Mutational analysis of a nanobody designed against an antibiotic biosynthesis monooxygenase

The target was an antibiotic biosynthesis monooxygenase from Novosphingobium, with the sequence: MPIAIVGQFRIPVENLAAARPLMIAVIQASRAEAGCIEYNYAEDLLDPGLIRVSEIWESREHLAAHFKSAHMQRWIAERADLGLSSRQVTGFAAERGEPL

The starting nanobody, numbered sequentially along its chain, was: QVQLQESGGGLVQAGGSLRLSCAASGSIFSIISMDWDRQAPGKQRELVATITSKGRTYYADSVKGRFTISRDNAKNTVYLQMNSLKPEDTAVYYCNADVLTEDGIGRNYWGQGTQVTVSS

Structure prediction before any mutation:
Amino acid sequence: MPIAIVGQFRIPVENLAAARPLMIAVIQASRAEAGCIEYNYAEDLLDPGLIRVSEIWESREHLAAHFKSAHMQRWIAERADLGLSSRQVTGFAAERGEPL
Amino acid sequence: QVQLQESGGGLVQAGGSLRLSCAASGSIFSIISMDWDRQAPGKQRELVATITSKGRTYYADSVKGRFTISRDNAKNTVYLQMNSLKPEDTAVYYCNADVLTEDGIGRNYWGQGTQVTVSS
């Protein structure tokens, strides 16, 4: 059962420059994982410091493996140091989508 | 299953102090970070303060010098000491925690909120 993830978090504006290369690294590594269909972080155009999250995984088991990966463990430590806050993330069990 | 329980809100006169607590309980492997947000009537929810796993703190400009966030790792509890309270601090205060649960997944939880009312 695929799982879609939609969410957001905040990074203090003064830390965004330091955060961007770290976010790029975890995005690139996550996209290379087995079962990763999509993995995106995006800066909100209207709200500096707000980062929008979208991910799609083939299964909950792939998502669990993702959280055990070295790159995700590194990102978890890095984002804590960067002052990540107000995280709100929801997972939805989903059928595989079709082009619209 | 993880729960966040806020406490310590109430009615206080301007210039007064309150201390908020947020206790996390349930199937927690580790707490990654905790923060306080607030929402006043008719306004968007805003970050008030955050404390990282290494103890680094960040504050909204509107509360710097008046509010202090701290944590007690043994109790999985975060505190917000609010001094020199102003009527504009009136809001519902929410606890937020980023948690590594026992299934190896990072999950986020919000408390139900506690009302703080500052009278002039």

All structures and binding outcomes described here were predicted computationally, and none was measured.

The first candidate combined Y58F, G104L and G106N, and it ranked better than the starting design. In CDR2, Phe58 gave up the tyrosine's hydrogen bond to target Asn15 but still lay against Pro12 and Gly83. In CDR3, Leu104 remained peripheral, whereas Asn106 replaced a barely engaged glycine, packing against target Phe67 and Ile76 and hydrogen bonding to Arg79 and Arg87. Nearby, binder Asn108 reached the target's Gln88 and Val89 backbone, and binder Trp110 also met Gln88. Asn106 was the likeliest source of the gain, although it was not isolated. All three mutations were carried forward in the running best.

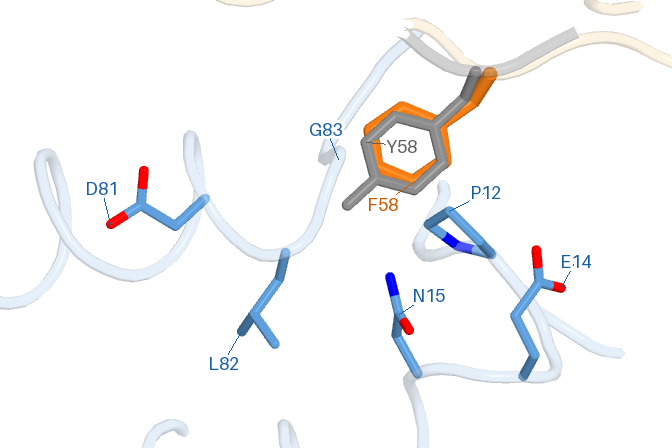
Y58F near target Pro12, Asn15 and Gly83, with the old side chain in gray, the new one in orange and target residues in blue. Dashes in these pictures mark polar contacts in a single prediction; the text follows the consensus of the predictions, so the two can differ.

With F58L, N96Y, D98S and L104Q, predicted affinity fell sharply. No reliable complex was modelled, so only the former contacts could be examined. In CDR3, Asp98 had formed salt bridges with target Arg79 and Arg87, and Asn96 had hydrogen bonded to the Arg87 backbone. Serine lacks the charge and tyrosine is much bulkier than asparagine, so either could have disrupted this polar region.

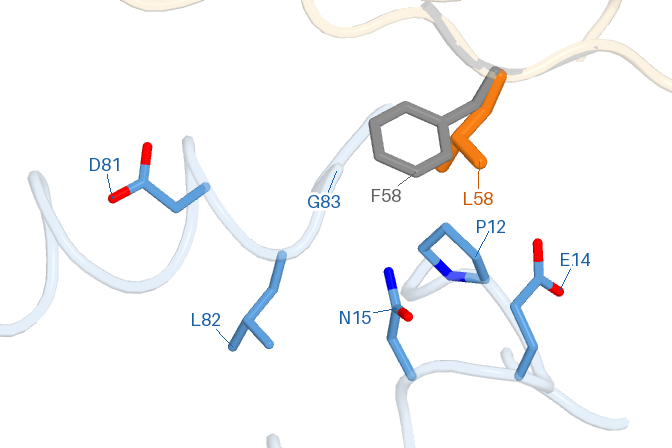
F58L, overlaid on the earlier design's pose, near target Pro12 and Gly83.

The single mutation N106P was predicted to be deleterious. Proline still packed against target Phe67 and Ile76, but it could not reproduce the hydrogen bonds to Arg79 and Arg87, and neighbouring binder Ile105 lost contact with target Ala64. This suggested that packing alone was insufficient at position 106, though proline may also have distorted the loop.

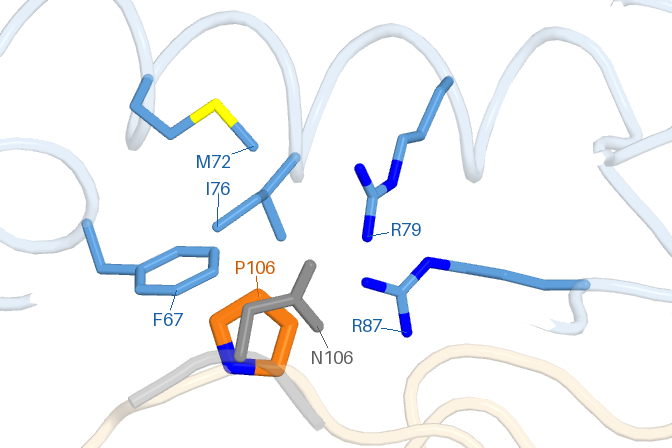
N106P among target Phe67, Ile76, Arg79 and Arg87.

A candidate carrying I32L, L100F and I105G ranked worse than the running best. Phe100 in CDR3 made fuller contact with target Ile76 than leucine had, while Leu32 in CDR1 drew back from the same residue. Gly105 had no side chain to rest on target Ala64 and Phe67. Binder Asn96 and Asn108 also lost their hydrogen bonds to the backbone of the target's strand, so the added packing apparently failed to offset a wider loosening.

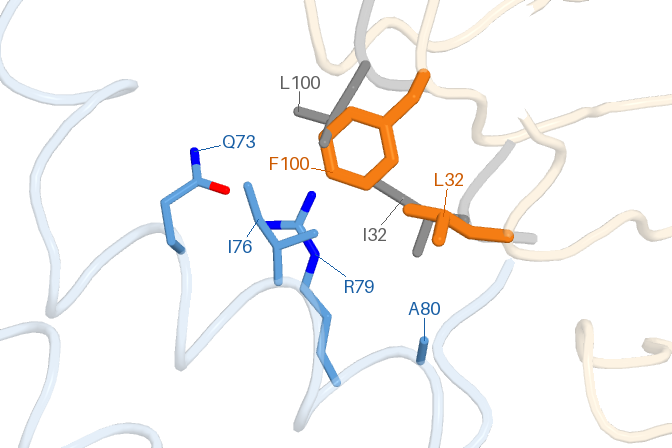
I32L and L100F near target Ile76, Arg79 and Ala80.

When S33W, F58R, N96Q and D103K were introduced together, predicted affinity decreased greatly, and the binder's position became uncertain. Ser33 and Asp103 had only grazed target Leu84 and Lys68, respectively. A bulky tryptophan at the first site, like charges at the second, the loss of the Phe58 ring and the lengthening of Asn96 were all plausible causes that could not be separated.

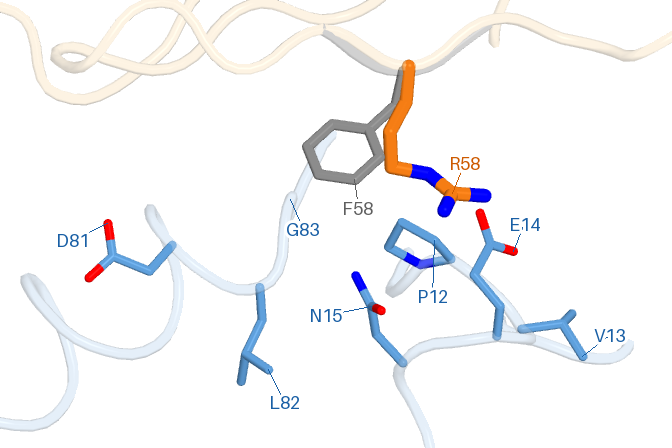
F58R, placed on the earlier design's pose, beside target Pro12, Glu14 and Asp81.

On its own, I105E lowered predicted affinity. Isoleucine had covered Ala64 and Phe67 on a target helix, whereas glutamate made no persistent contact, even with target Lys68 nearby. Together with the glycine variant, this implied that the patch favoured a nonpolar side chain large enough to reach it.

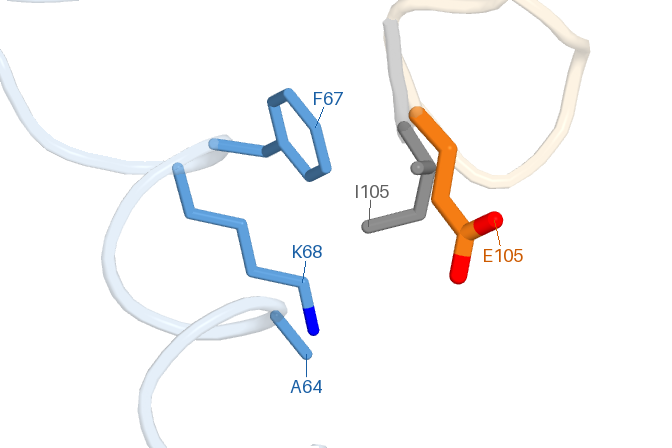
I105E near target Ala64, Phe67 and Lys68.

The combination of T52L, L100I, R107L and N108L ranked far worse. It gave no dependable pose. Binder Leu100 and Arg107 had contributed little direct contact, but Thr52 had rested on target Ala80, and Asn108 had lain along Arg87 and Gln88 while hydrogen bonding to the Val89 backbone. Replacing these polar residues with leucine may have suited their surroundings poorly, although no single mutation could be blamed.

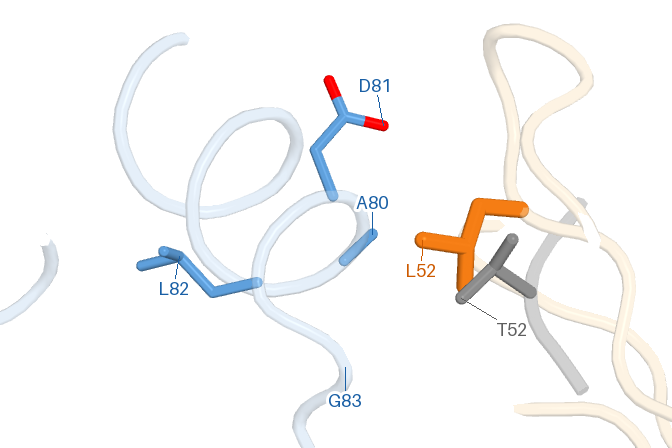
T52L near target Ala80, Asp81 and Gly83.

D98P, tested alone, was predicted to be strongly deleterious. The model no longer settled on a binding mode. Proline removed the carboxylate that had paired with target Arg79 and Arg87, and it also restricts the backbone. The result singled out Asp98 as important, without distinguishing the loss of charge from a change in loop shape.

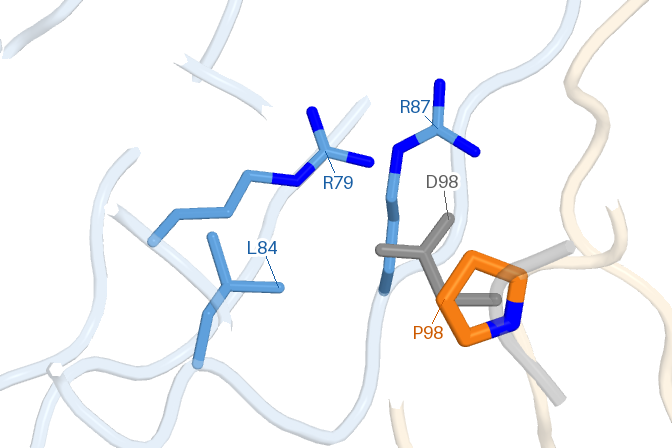
D98P, superimposed on the earlier design's pose, with target Arg79, Leu84 and Arg87.

The next candidate contained N96L, D98N, D103S and N106V, and its predicted affinity fell steeply. No credible pose remained. Asparagine at position 98 preserved the size of aspartate but not its charge, while Leu96 and Val106 lacked side chains capable of hydrogen bonding. Much of the polar network around target Arg79 and Arg87 was therefore removed at once, which probably explained the decline.

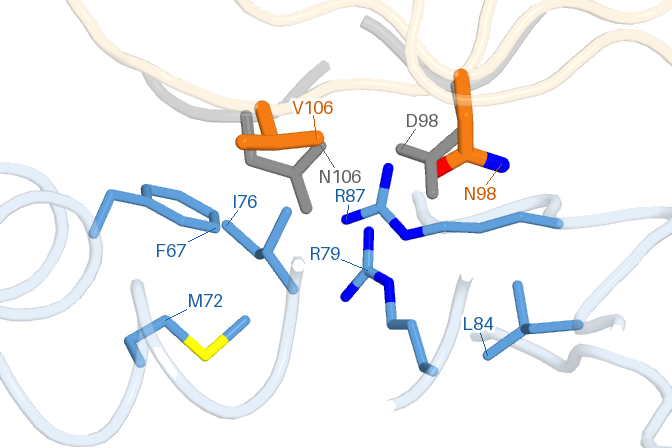
N106V and D98N, set on the earlier design's pose, near target Phe67, Ile76, Arg79 and Arg87.

Introducing N106H alone caused a large decrease in predicted affinity. The binder could not be placed with confidence. Histidine can form hydrogen bonds, but its ring is larger than an amide and presents its polar atoms differently. The space bounded by target Phe67, Ile76, Arg79 and Arg87 thus seemed to require a particular shape as well as polarity.

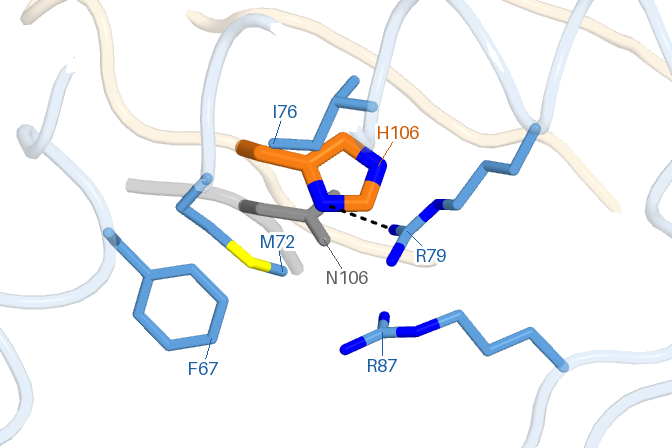
N106H with target Phe67, Met72, Ile76, Arg79 and Arg87.

S33K, F58R, L104I and N108T together ranked far worse than the running best. Here a pose was obtained, and it contained new contacts: Lys33 and Arg58 hydrogen bonded to the backbones of target Leu84 and Asp81, respectively, and Ile104 met Lys68. However, Arg58 left target Pro12, Thr108 engaged Arg87 but not Gln88 or Val89, and binder Arg107 came close to the like-charged target Arg60. Binder Asp35 and Asp37 also lost their hold on the target's Ser85–Ser86 loop. The new contacts appeared to have come at the expense of more valuable ones.

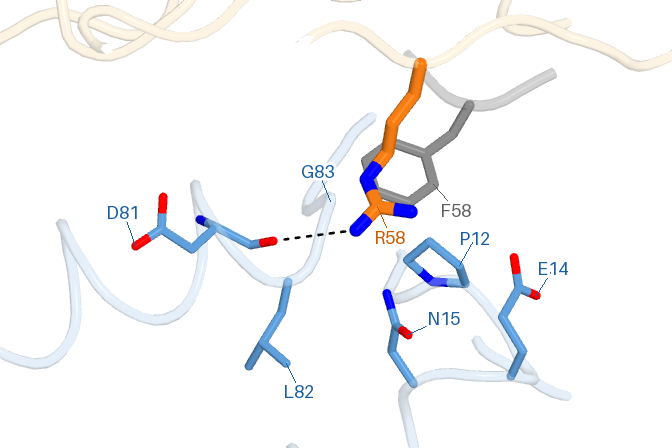
F58R near target Pro12, Asp81 and Gly83.

For N108R by itself, predicted affinity dropped markedly. No trustworthy complex emerged. Asparagine had fitted along the target from Arg87 to Val89, and arginine would bring a long, positive side chain next to Arg87. Repulsion or crowding was a reasonable inference, but the earlier leucine and threonine variants, though confounded, hinted that the asparagine's own fit also mattered.

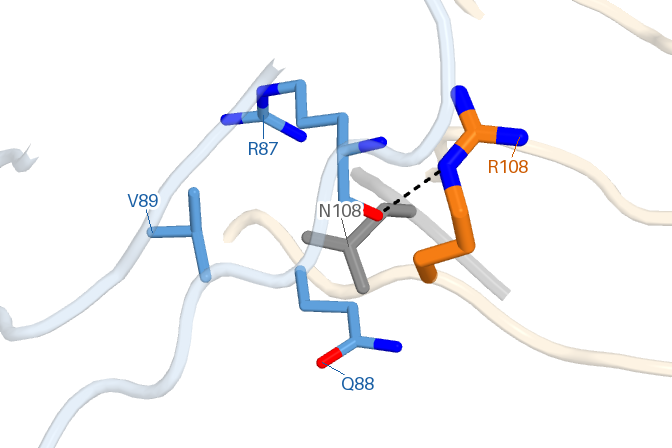
N108R beside target Arg87, Gln88 and Val89.

The set K54S, D98R and R107K was predicted to be highly deleterious. The binding mode was left unresolved. Ser54 could not maintain the CDR2 salt bridge to target Asp81, and Arg98 reversed the charge facing target Arg79 and Arg87. These electrostatic changes seemed more consequential than the conservative exchange at the binder's peripheral position 107.

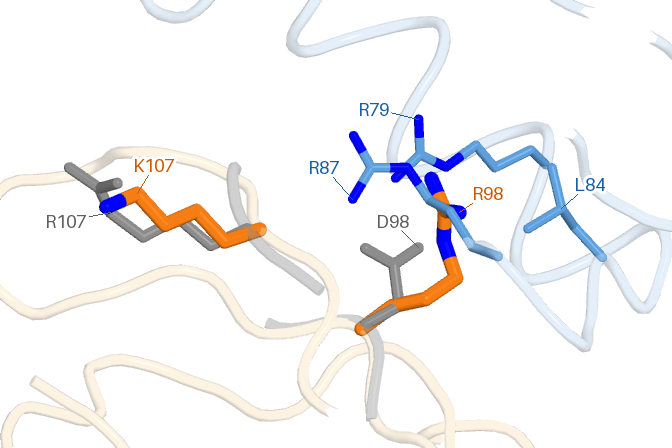
D98R and R107K, overlaid on the earlier design's pose, near target Arg79 and Arg87.

The candidate with only L104W ranked worse. Tryptophan packed against target Lys68, which leucine had merely brushed, and the backbone of binder Asn106 gained a hydrogen bond to target Arg87. Over in CDR2, however, Lys54 lost its salt bridge to target Asp81. The larger ring may have shifted the binder slightly, improving one edge of the interface at a cost to another.

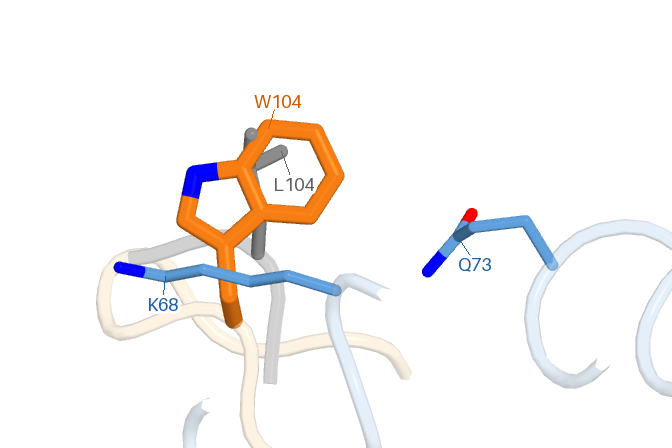
L104W near target Lys68 and Gln73.

With the single CDR2 mutation T52N, predicted affinity rose. Asparagine retained the threonine's packing against target Ala80 and added a hydrogen bond to that residue's backbone, although binder Trp110 lost contact with target Gln88. Backbone carbonyls near the end of a helix often lack a partner, and the amide was probably well placed to supply one. This candidate became the running best.

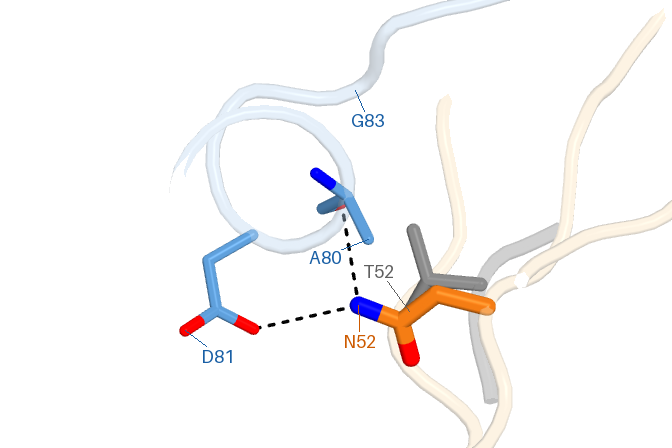
T52N beside target Ala80, Asp81 and Gly83.

Adding S33I, R56E, D98L and N106R to that design reduced predicted affinity severely. A reliable pose was not found. Binder Arg56 had packed on target Asp81 and hydrogen bonded to its backbone, and glutamate would set a like charge there. Meanwhile, Leu98 removed the acidic partner of target Arg79 and Arg87, and Arg106 added a positive charge beside them. Any of these mismatches might have contributed.

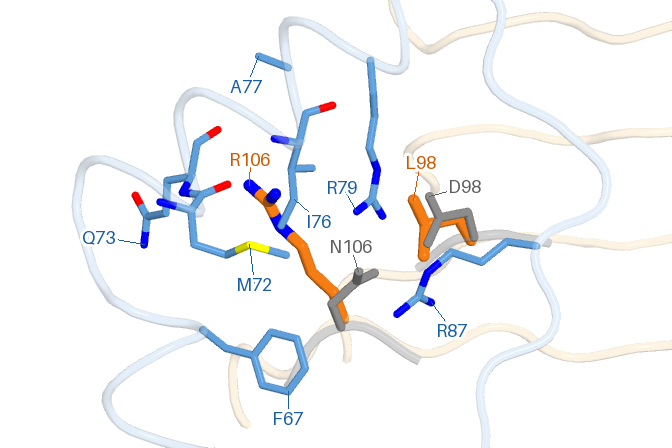
N106R and D98L, placed on the earlier design's pose, near target Phe67, Ile76, Arg79 and Arg87.

A candidate bearing S30R, S53G, R56K and T101D ranked better than the running best. Binder positions 30, 53 and 101 made no lasting contact with the target before or after mutation. Lys56 kept the hydrogen bond to the backbone of target Asp81 but packed less than arginine had, and binder Asn108 gained a hydrogen bond to target Arg87. These modest changes did not clearly explain the improvement. All four mutations were carried forward.

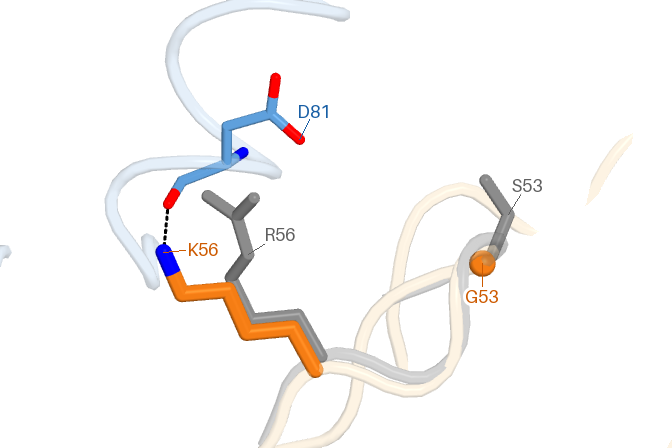
R56K and S53G near target Asp81.

I32T, T50F, N52M and D98Q, made together, led to a large fall in predicted affinity. The complex could not be modelled convincingly. The mutations shrank the side chain resting on target Ile76, placed a bulky ring where threonine had met Ser85, and removed the amide that bonded to Ala80. As in every candidate lacking Asp98, the charge opposite target Arg79 and Arg87 was no longer negative, a likely though unisolated cause.

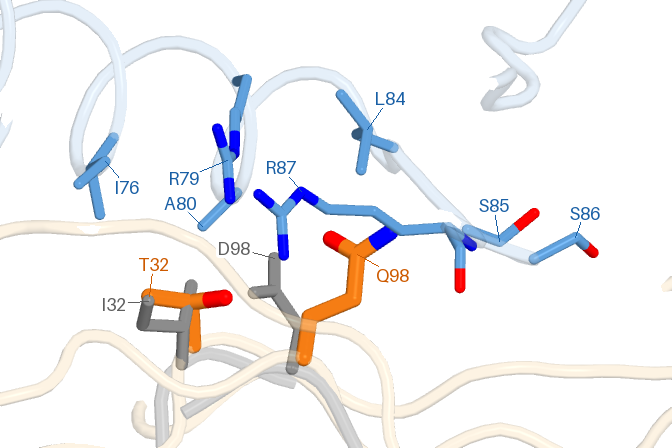
D98Q and I32T, superimposed on the earlier design's pose, near target Ile76, Arg79 and Arg87.

The lone mutation L100G ranked far worse. Leucine had made only glancing contact with target Ile76, yet its removal was felt across CDR3. Binder Asn96 and Asn106 lost their hydrogen bonds to target Arg87, and Ile105 left Ala64, while Leu104 settled against Lys68 and Gln73. Leu100 therefore probably helped to hold the loop in shape, a role that flexible glycine could not fill.

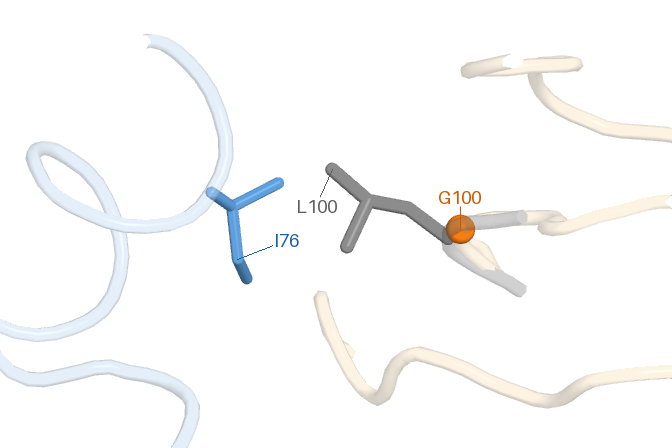
L100G near target Ile76.

The best design overall carried S30R, T52N, S53G, R56K, Y58F, T101D, G104L and G106N. It ranked far better than the starting nanobody, and its interface was predicted with confidence. Its sequence was: QVQLQESGGGLVQAGGSLRLSCAASGSIFRIISMDWDRQAPGKQRELVATINGKGKTFYADSVKGRFTISRDNAKNTVYLQMNSLKPEDTAVYYCNADVLDEDLINRNYWGQGTQVTVSS

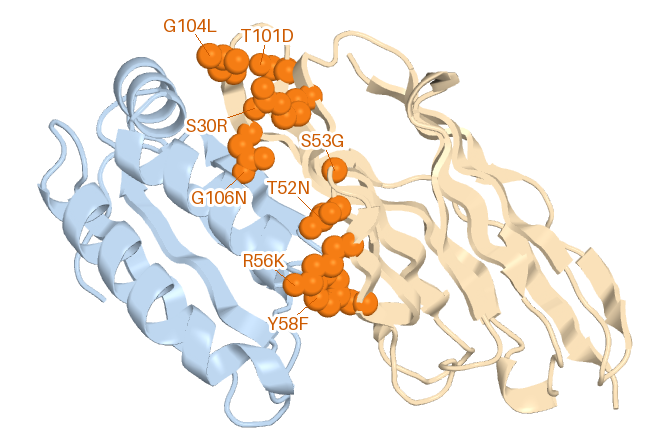
The whole final complex, with the target in pale blue, the binder in pale orange and side chains that differ from the start as orange spheres.

Taken together, the predictions favoured a binder that met target Arg79 and Arg87 with an acidic side chain, Asp98, surrounded by compact amides at positions 96, 106 and 108. Asn96 and Asn108 also bonded to the backbone of the target's strand. Binder Asp35 and Asp37 held target Ser86, supported by Leu47 and Thr50 against Ser85, while Trp110 and Arg45 extended the contact towards Gln88. Most of these supporting residues were never varied, so their importance rested on the modelled contacts alone.

Around this polar centre, the models favoured aliphatic side chains at binder positions 105 and 32, covering target Ala64, Phe67 and Ile76, and retained an aromatic ring at 58 against Pro12 and Gly83. Near target Ala80 and Asp81, they favoured a hydrogen-bonding amide at 52, accompanied by basic residues at 54 and 56. They disfavoured losing Asp98, bringing positive charge beside the target's arginines, placing a ring at 106, charging position 105 and enlarging 104 to tryptophan. They also disfavoured reducing Leu100 to glycine, despite how little it touched the target.